# Nanobody substitutions at an interface with GvpF

The target was gas vesicle protein GvpF from Eubacteriales: MSMTGKYIYCFIAENEKKIFCNSTLSSVTSAVYSIPYKGISAIVSDTNIYEYDPSRKNVRSHQQIVSRIMESYTIIPVAFGTVSNNKLETEKYIANNYDNLVKQLDYFKDKFEVGLRATWNDDFFNEDIENDDIKALKAIVSGKDENEVLIDKVQLGKFVEQATLRKKEEYIALIYEPLSKIAVESNTKDDLPIKTVFNANFLINKTDSDSFDNMVEKLCKPYDKKLNFSYTGPWPPYNFVNIKLKIESDNKKRK

The starting nanobody, numbered sequentially along its chain, was: EVQLVESGGGLVQPGGSLRLSCVGSGRTPRFNEAGWYRQAPGQEPEFLARIDHDDDTEYADSVKGRFTISRDLAKSTVYLQMDYLKPEDTAVYYCNAQFGYPTNEAWGQGTQVTVSS

The predicted pose of the binder on its target:
Amino acid sequence: MSMTGKYIYCFIAENEKKIFCNSTLSSVTSAVYSIPYKGISAIVSDTNIYEYDPSRKNVRSHQQIVSRIMESYTIIPVAFGTVSNNKLETEKYIANNYDNLVKQLDYFKDKFEVGLRATWNDDFFNEDIENDDIKALKAIVSGKDENEVLIDKVQLGKFVEQATLRKKEEYIALIYEPLSKIAVESNTKDDLPIKTVFNANFLINKTDSDSFDNMVEKLCKPYDKKLNFSYTGPWPPYNFVNIKLKIESDNKKRK
Amino acid sequence: EVQLVESGGGLVQPGGSLRLSCVGSGRTPRFNEAGWYRQAPGQEPEFLARIDHDDDTEYADSVKGRFTISRDLAKSTVYLQMDYLKPEDTAVYYCNAQFGYPTNEAWGQGTQVTVSS
Repeated sequence: MSMTGKYIYCFIAENEKKIFCNSTLSSVTSAVYSIPYKGISAIVSDTNIYEYDPSRKNVRSHQQIVSRIMESYTIIPVAFGTVSNNKLETEKYIANNYDNLVKQLDYFKDKFEVGLRATWNDDFFNEDIENDDIKALKAIVSGKDENEVLIDKVQLGKFVEQATLRKKEEYIALIYEPLSKIAVESNTKDDLPIKTVFNANFLINKTDSDSFDNMVEKLCKPYDKKLNFSYTGPWPPYNFVNIKLKIESDNKKRK
Repeated sequence: EVQLVESGGGLVQPGGSLRLSCVGSGRTPRFNEAGWYRQAPGQEPEFLARIDHDDDTEYADSVKGRFTISRDLAKSTVYLQMDYLKPEDTAVYYCNAQFGYPTNEAWGQGTQVTVSS
């Protein structure tokens, strides 16, 4: 069976054909190499799989390859599971998007993504969000039959939710906002679990890496007891790609 | 510079349990993932489990359902709970952690686990 499909990891500024390493996706090990078009290459592996299961193992294998290439190159990361039908289709994609790819590569030059997630320490969550209204309703429902205080329990839940949101906004202003002002670009994720204060991504210059790290430590230190912090990176700048990367697969012909 | 120290190994009877700990020290401004590996004499190293920054986990088929990886961010510690231990689990167990690029990682010195009656 011919393996004419190209699994795409990222794009780089490279005009030469190169072989970088091997990858394993869905238990198939293939070379990782470049397909150049003028000054830009797609970094790919040969494949006959056009729909990849997004298992933890597969997603990690993809990310590891992109990160490995990023050690030596400015990259535009491509979403997991992106497959082109063949070399020609891959070259046409680069050609059709050439100026946008050049612009995005220039924008990402000497930058990487870091992540910061803050979550409440379970032992301190209730204390941190408590206010007089919550205290009063807790006293009303405490030790009483459920039928006697049903409405009060509903209102307690609403006050807890509101207090949680207000406290999240406070931490965002104290921690996230100062960091966002020194990053090149930043954003936060939506739809977080109740005890997740924020989950933020920052695009930072490599030359600012140490100073950004120091600021994260400084801003987070006052809250060591109340909050747990997960600070990660460098990552490929997935959350900052602003080019629509559309690569159509010919999967229906091959089924 | 990050140092990893494993503990919790020892001698245990078949069917028993052990909990391994891996404590990180030194300055690590960023932490991307951690994992556990083992190596028996004369054998190649075997991947067992990993946990990433979102607490997503992966297990080798040989230990799935018996081993559980977890972490405690406040203590800079990664755990491996090992249940229903078999003589085949006898090995030196190593933790590792990745701090960015795939080549930037630290390894512990290892802790011996021996499963014998």

All structures and binding changes here were predicted by computer, not measured in the lab.

## CDR1, CDR2 and the target's strands and helices

The first mutant combined Arg30→Ile, Arg50→Tyr and Gly100→Lys. In CDR1, Arg30 lay against target Phe112, Val114 and Tyr231 to Gly233, hydrogen-bonded to target Ser209 and Gly233, and formed a salt bridge with target Asp213. Arg50 in CDR2 rested on target Arg60 despite their like charges, and Gly100 in CDR3 grazed target Gly233 and Pro234.

This mutant was predicted to bind far more loosely than the starting sequence, which remained the working design. No reliable pose emerged. Isoleucine lacks arginine's reach and charge, a plausible cause, though all three substitutions were suspects.

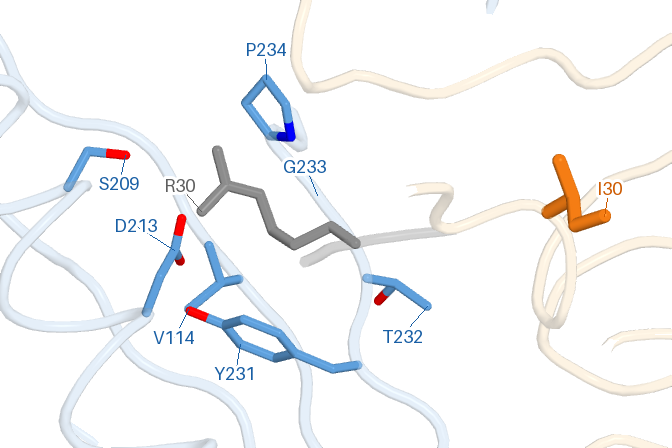
Arg30→Ile overlaid on the earlier pose near target Val114, Asp213 and Tyr231, with the old side chain gray, the new one orange and target residues blue. Only one of the repeated predictions is pictured each time, with dashes for its possible hydrogen bonds; the description keeps to bonds found in a majority of the models.

Ala34→Met and Asn104→Thr replaced residues with no stable target contact. With them, the binder was expected to bind worse. Neither new side chain engaged the target, and binder Gln98 and Pro102 lost touch with target Gln64, suggesting an indirect effect on CDR3.

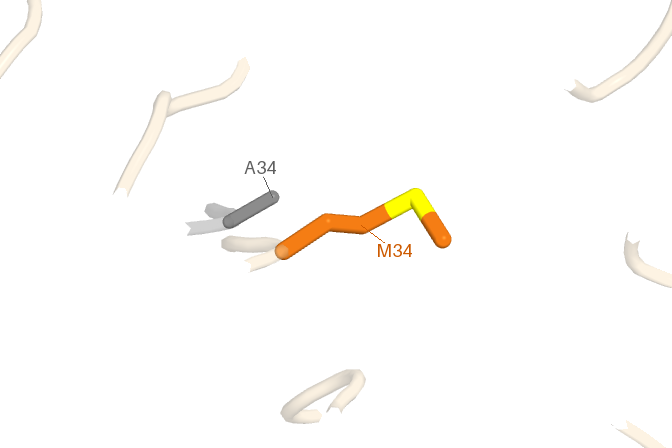
Ala34→Met, with no target residue close enough to draw.

Arg30→Tyr, Arg50→Tyr and Gly100→Asp revisited the residues beside target Asp213, Arg60 and Pro234, respectively. For predicted binding, the set was strongly detrimental. The complex could not be placed confidently. Tyrosine offers bulk and a hydroxyl, but could not have replaced the salt bridge to target Asp213.

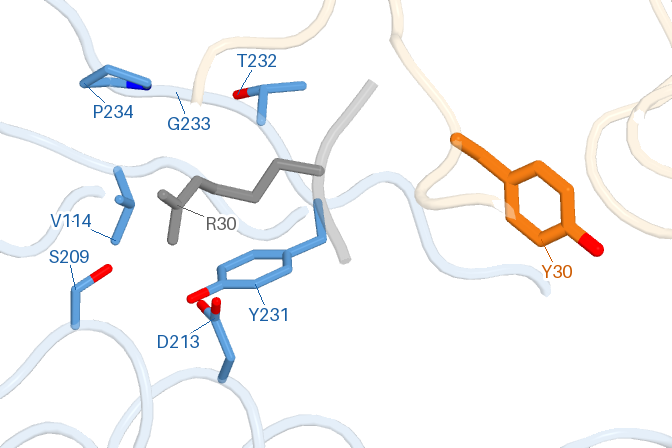
Arg30→Tyr overlaid on the earlier pose near target Ser209, Asp213 and Tyr231.

Arg30→Asn and Glu33→Arg changed the salt-bridge partners of target Asp213 and Arg60. Carrying both, the binder was severely impaired in modelled binding and had no dependable pose. Removing two ion pairs while setting a positive charge beside target Arg60 was the likely problem.

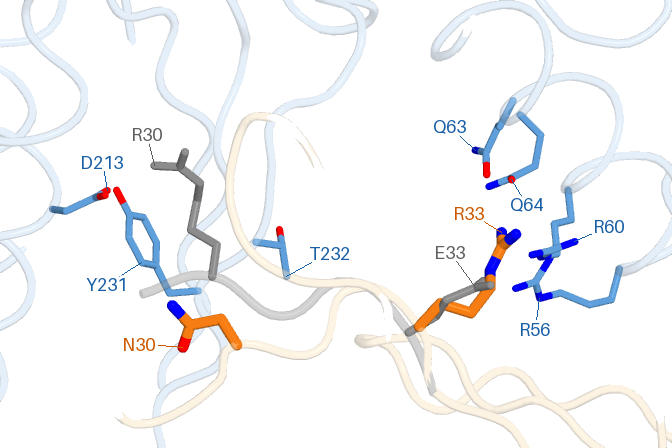
Arg30→Asn and Glu33→Arg overlaid on the earlier pose near target Arg60, Asp213 and Tyr231.

Arg50→Lys and Asp54→Glu conserved the charges of the residue resting on target Arg60 and of one paired with target Arg117. After these substitutions, predicted binding was looser. Lys50 kept the repulsion without the packing, and Glu54 only brushed Arg117. A new salt bridge from binder Glu58 to Arg60 did not compensate, so side-chain shape apparently mattered as well as charge.

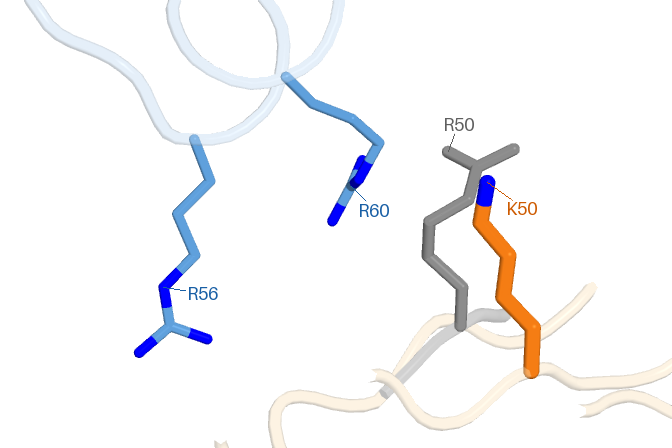
Arg50→Lys beside target Arg56 and Arg60.

Glu33→Gln, His53→Trp and Gly100→Phe altered the partner of target Arg60, a histidine nestled against target Thr232 and Trp235, and the glycine by target Pro234. The model suggested much lower affinity and gave no trustworthy pose. The lost charge or crowding by the larger rings could have been responsible.

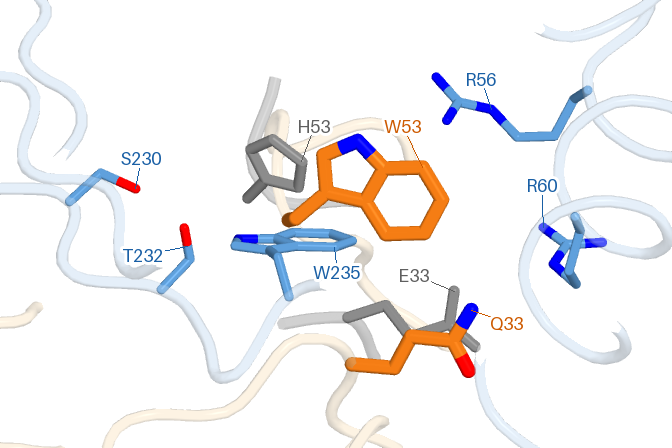
His53→Trp and Glu33→Gln with target Arg60, Thr232 and Trp235.

Phe31→Val and Asp56→Tyr came next. Phe31 shared a backbone hydrogen bond with target Tyr231, and binder Asp56 lay against target Arg56. This mutant was predicted to bind more tightly and became the working design. Val31 only skimmed target Tyr231 and Thr232, while Tyr56 kept the contact with Arg56. An aromatic ring can stack favorably on arginine, but neither substitution was tested alone.

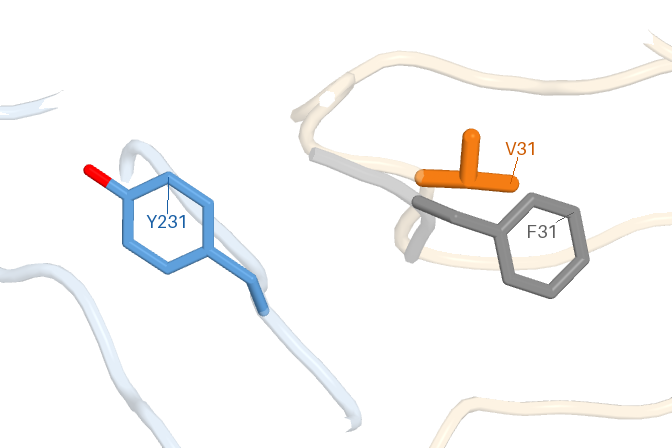
Phe31→Val beside target Tyr231.

## CDR3 and the charged contacts

Gln98→Thr and Tyr101→Asp changed a hydrogen-bond partner of target Gln64 and a ring packed against target Met70, Glu71 and Pro234. With this pair, the binder was expected to bind far worse. Thr98 made no lasting contact, and Asp101 scarcely reached Pro234. Both were probably too short, and aspartate was a poor match for a partly nonpolar patch bordered by glutamate.

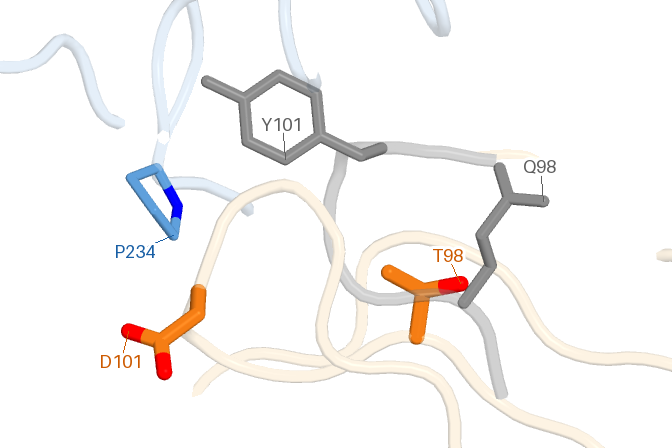
Tyr101→Asp and Gln98→Thr near target Pro234, with the old binder overlaid on the new pose.

Glu33→Lys and Asp55→Ser removed the partner of target Arg60 and an aspartate that by then only grazed target Arg117. For computed binding, this was highly detrimental. Neither replacement held a contact, and binder Asp52 and Asp54 paired with Arg60 instead. The charge reversal at position 33 seemed the likelier cause.

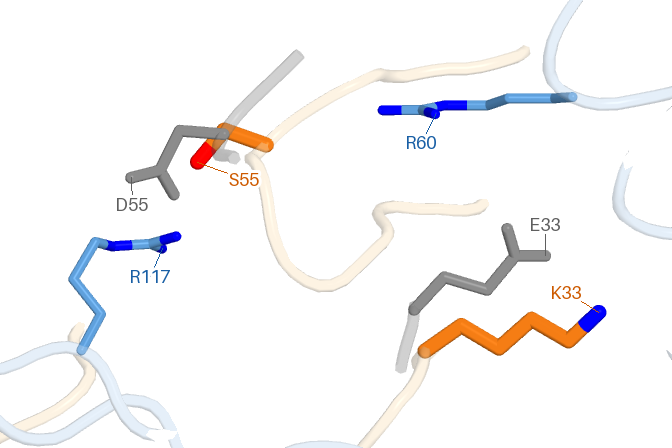
Glu33→Lys and Asp55→Ser with target Arg60 and Arg117.

Arg30→Ile and Glu33→Tyr put uncharged side chains in place of those bridging to target Asp213 and Arg60. Carrying them, the binder was greatly impaired in predicted binding, with no credible pose. Hydrophobic bulk apparently could not stand in for the two ion pairs.

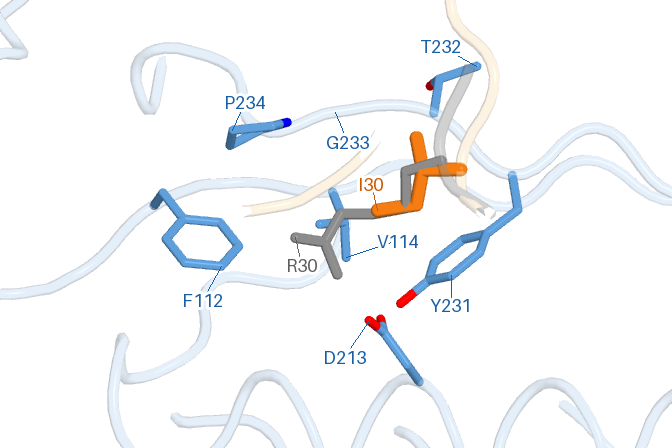
Arg30→Ile near target Phe112, Val114, Asp213 and Tyr231.

Tyr101→Lys and Pro102→Thr replaced the ring on target Met70, Glu71 and Pro234 and the proline against target Gln64, Ser67 and Arg68. Afterward, the binder was modelled to bind more loosely. Lys101 made only glancing contact with Glu71, Thr102 made no steady contact, and binder Gln98 and Thr103 lost their hydrogen bonds. This helical surface seemed to prefer rings to a complementary charge.

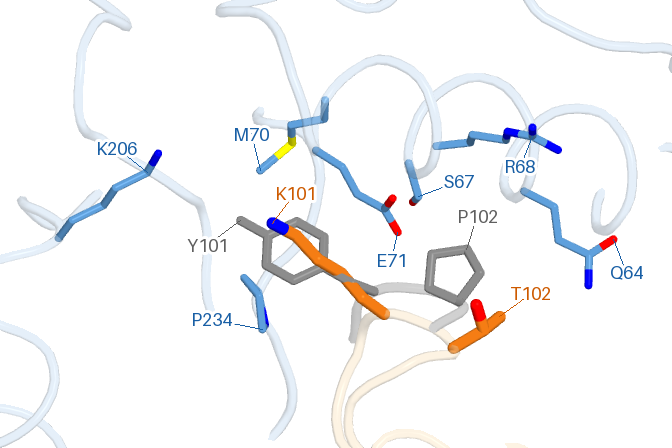
Tyr101→Lys and Pro102→Thr near target Gln64, Ser67, Met70 and Glu71.

Phe99→His and Asn104→Asp changed a residue that brushed target Gly233 and Pro234 and another with no stable contact. The model suggested higher affinity, so both joined the working design. His99 barely met Gly233, and Asp104 stayed unengaged. Binder Val31 gained a backbone hydrogen bond to target Tyr231, but Arg30 lost its bond to target Ser209 and Thr103 lost some contact with target Glu71. The contacts did not explain the gain.

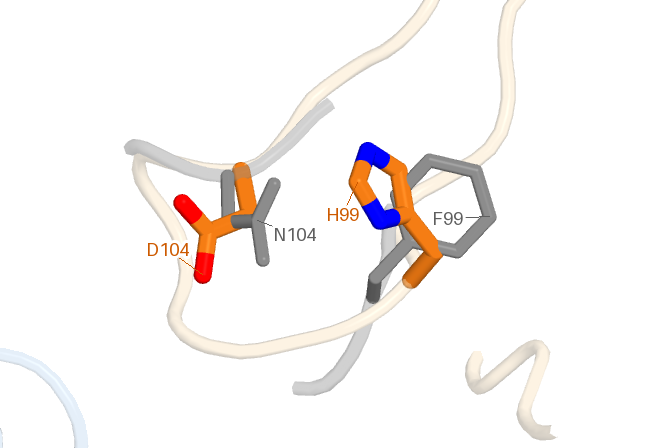
Phe99→His and Asn104→Asp, with no target residue close enough to draw.

## The loops around target Arg56 and Arg60

Arg27→Gln, Tyr56→Lys and Tyr101→Ala affected all three CDRs. Arg27 bonded to target Asn214 and Glu217, Tyr56 lay on target Arg56, and Tyr101 covered target Met70, Glu71 and Pro234. The mutant was predicted to bind much more loosely. The pose shifted, Gln27 and Lys56 held no contacts, and Ala101 just brushed target Ser67. Losing a salt bridge and two aromatic contacts together probably explained it.

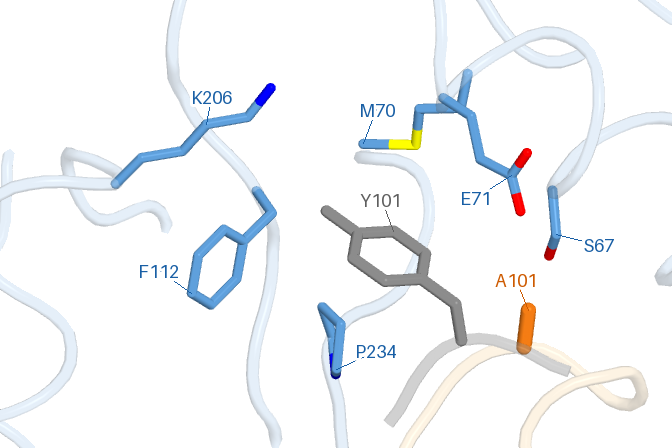
Tyr101→Ala near target Ser67, Met70, Glu71 and Pro234.

Arg50→Pro, Asp52→Asn and Gly100→Trp replaced the arginine on target Arg60, a salt-bridge partner of target Arg56, and the glycine near target Pro234. With these, the binder was expected to bind far worse. Asn52 disengaged, although Pro50 met Arg56 and Trp100 met target Ser67. Placing proline at 50 or removing the flexible glycine may have strained the backbone.

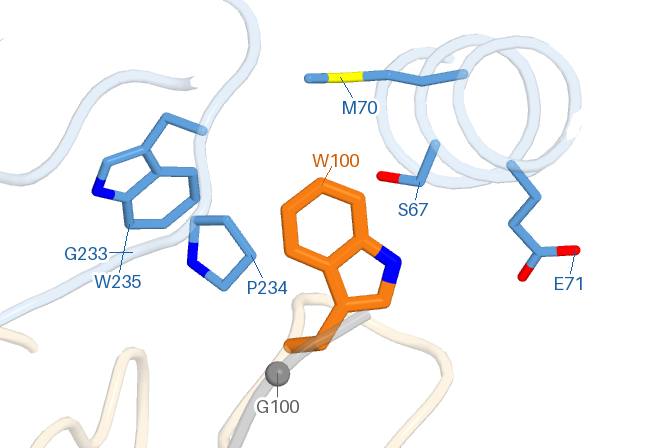
Gly100→Trp near target Ser67, Met70 and Pro234.

Arg50→Ala, Asp55→Pro and Gly100→Glu changed the residue packed on target Arg60 and two that lightly touched target Arg117 and Pro234, respectively. For predicted binding, they were very detrimental. Ala50 grazed target Arg56, Pro55 had no steady partner, and Glu100 packed on Pro234, while salt bridges to target Glu217 and Arg117 disappeared. Relieving the repulsion at position 50 apparently did not offset the lost packing or the other changes.

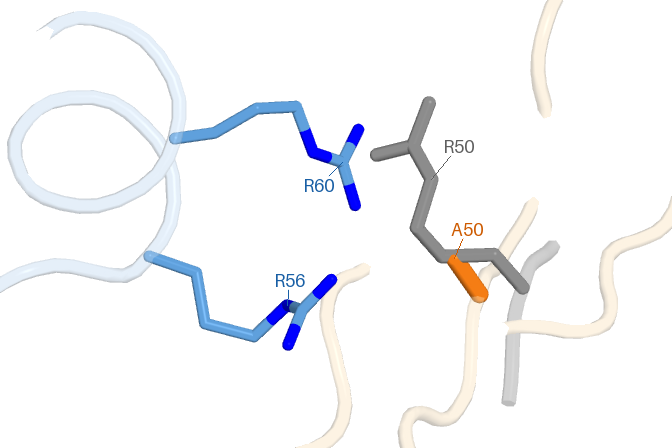
Arg50→Ala beside target Arg56 and Arg60.

Pro29→Ser, Asp52→Val and Glu105→Gln replaced a proline against target Asp213 and Tyr231, the aspartate paired with target Arg56, and a glutamate with no stable contact. Carrying them, the binder was improved in modelled binding and became the working design. Ser29 and Gln105 held no contacts, and Val52 only skimmed target Arg56 and Arg60. However, binder Arg27 gained a salt bridge to target Asp224 and packed on Tyr231, while binder Thr28 settled on Asp213. CDR1 may have been freed to seat better, outweighing lost bonds to target Asn214, Arg117 and the Tyr231 backbone.

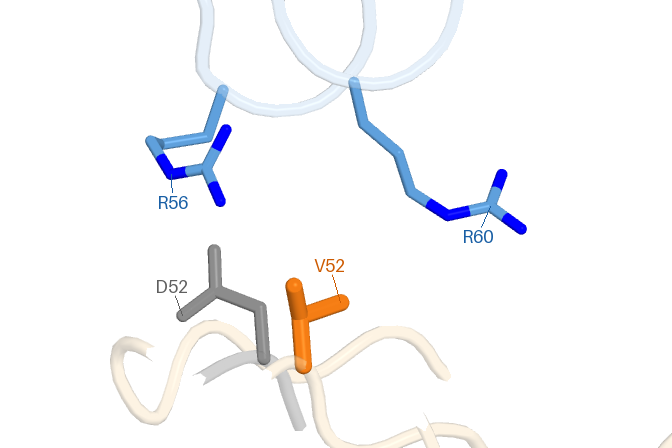
Asp52→Val beside target Arg56 and Arg60.

## What GvpF wants from a binder

The best design carried Pro29→Ser, Phe31→Val, Asp52→Val, Asp56→Tyr, Phe99→His, Asn104→Asp and Glu105→Gln. It had a confident modelled interface and was predicted to bind far better than the start: EVQLVESGGGLVQPGGSLRLSCVGSGRTSRVNEAGWYRQAPGQEPEFLARIVHDDYTEYADSVKGRFTISRDLAKSTVYLQMDYLKPEDTAVYYCNAQHGYPTDQAWGQGTQVTVSS

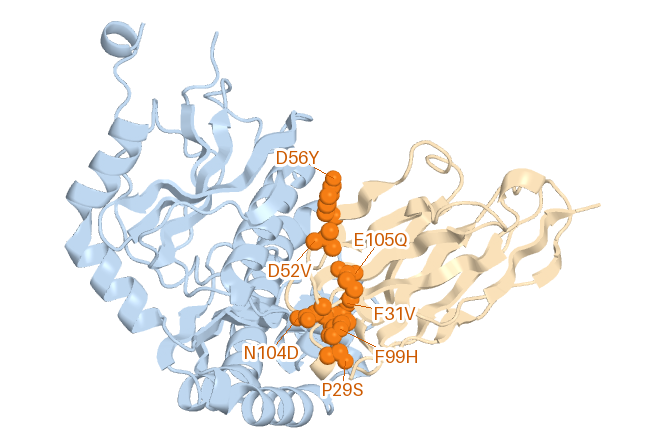
The final complex, with the target pale blue, the binder pale orange and side chains that differ from the start as orange spheres.

Because substitutions always came in groups, the preferences at single positions are inferences. In CDR1, the predictions favored arginine at 30, packed against the target's strands and paired with its Asp213, and arginine at 27, facing its Glu217 and Asp224. Binder Asn32 and His53 fitted against target Trp235.

Opposite target Arg60, the predictions favored glutamate at 33 and, despite its charge, arginine at 50. Binder Tyr56 and Asp54 supplied a ring and a negative charge for target Arg56. In CDR3, they favored glycine at 100, rings at 101 and 102, and hydrogen-bonding side chains at 98 and 103 for target Gln64 and Glu71.

Every mutant that replaced binder Arg30, Glu33, Arg50, Gly100 or Tyr101 was predicted to bind worse, so such changes are best avoided, especially a positive charge at 33. The predicted gains came from adjusting the residues around these positions while leaving them intact.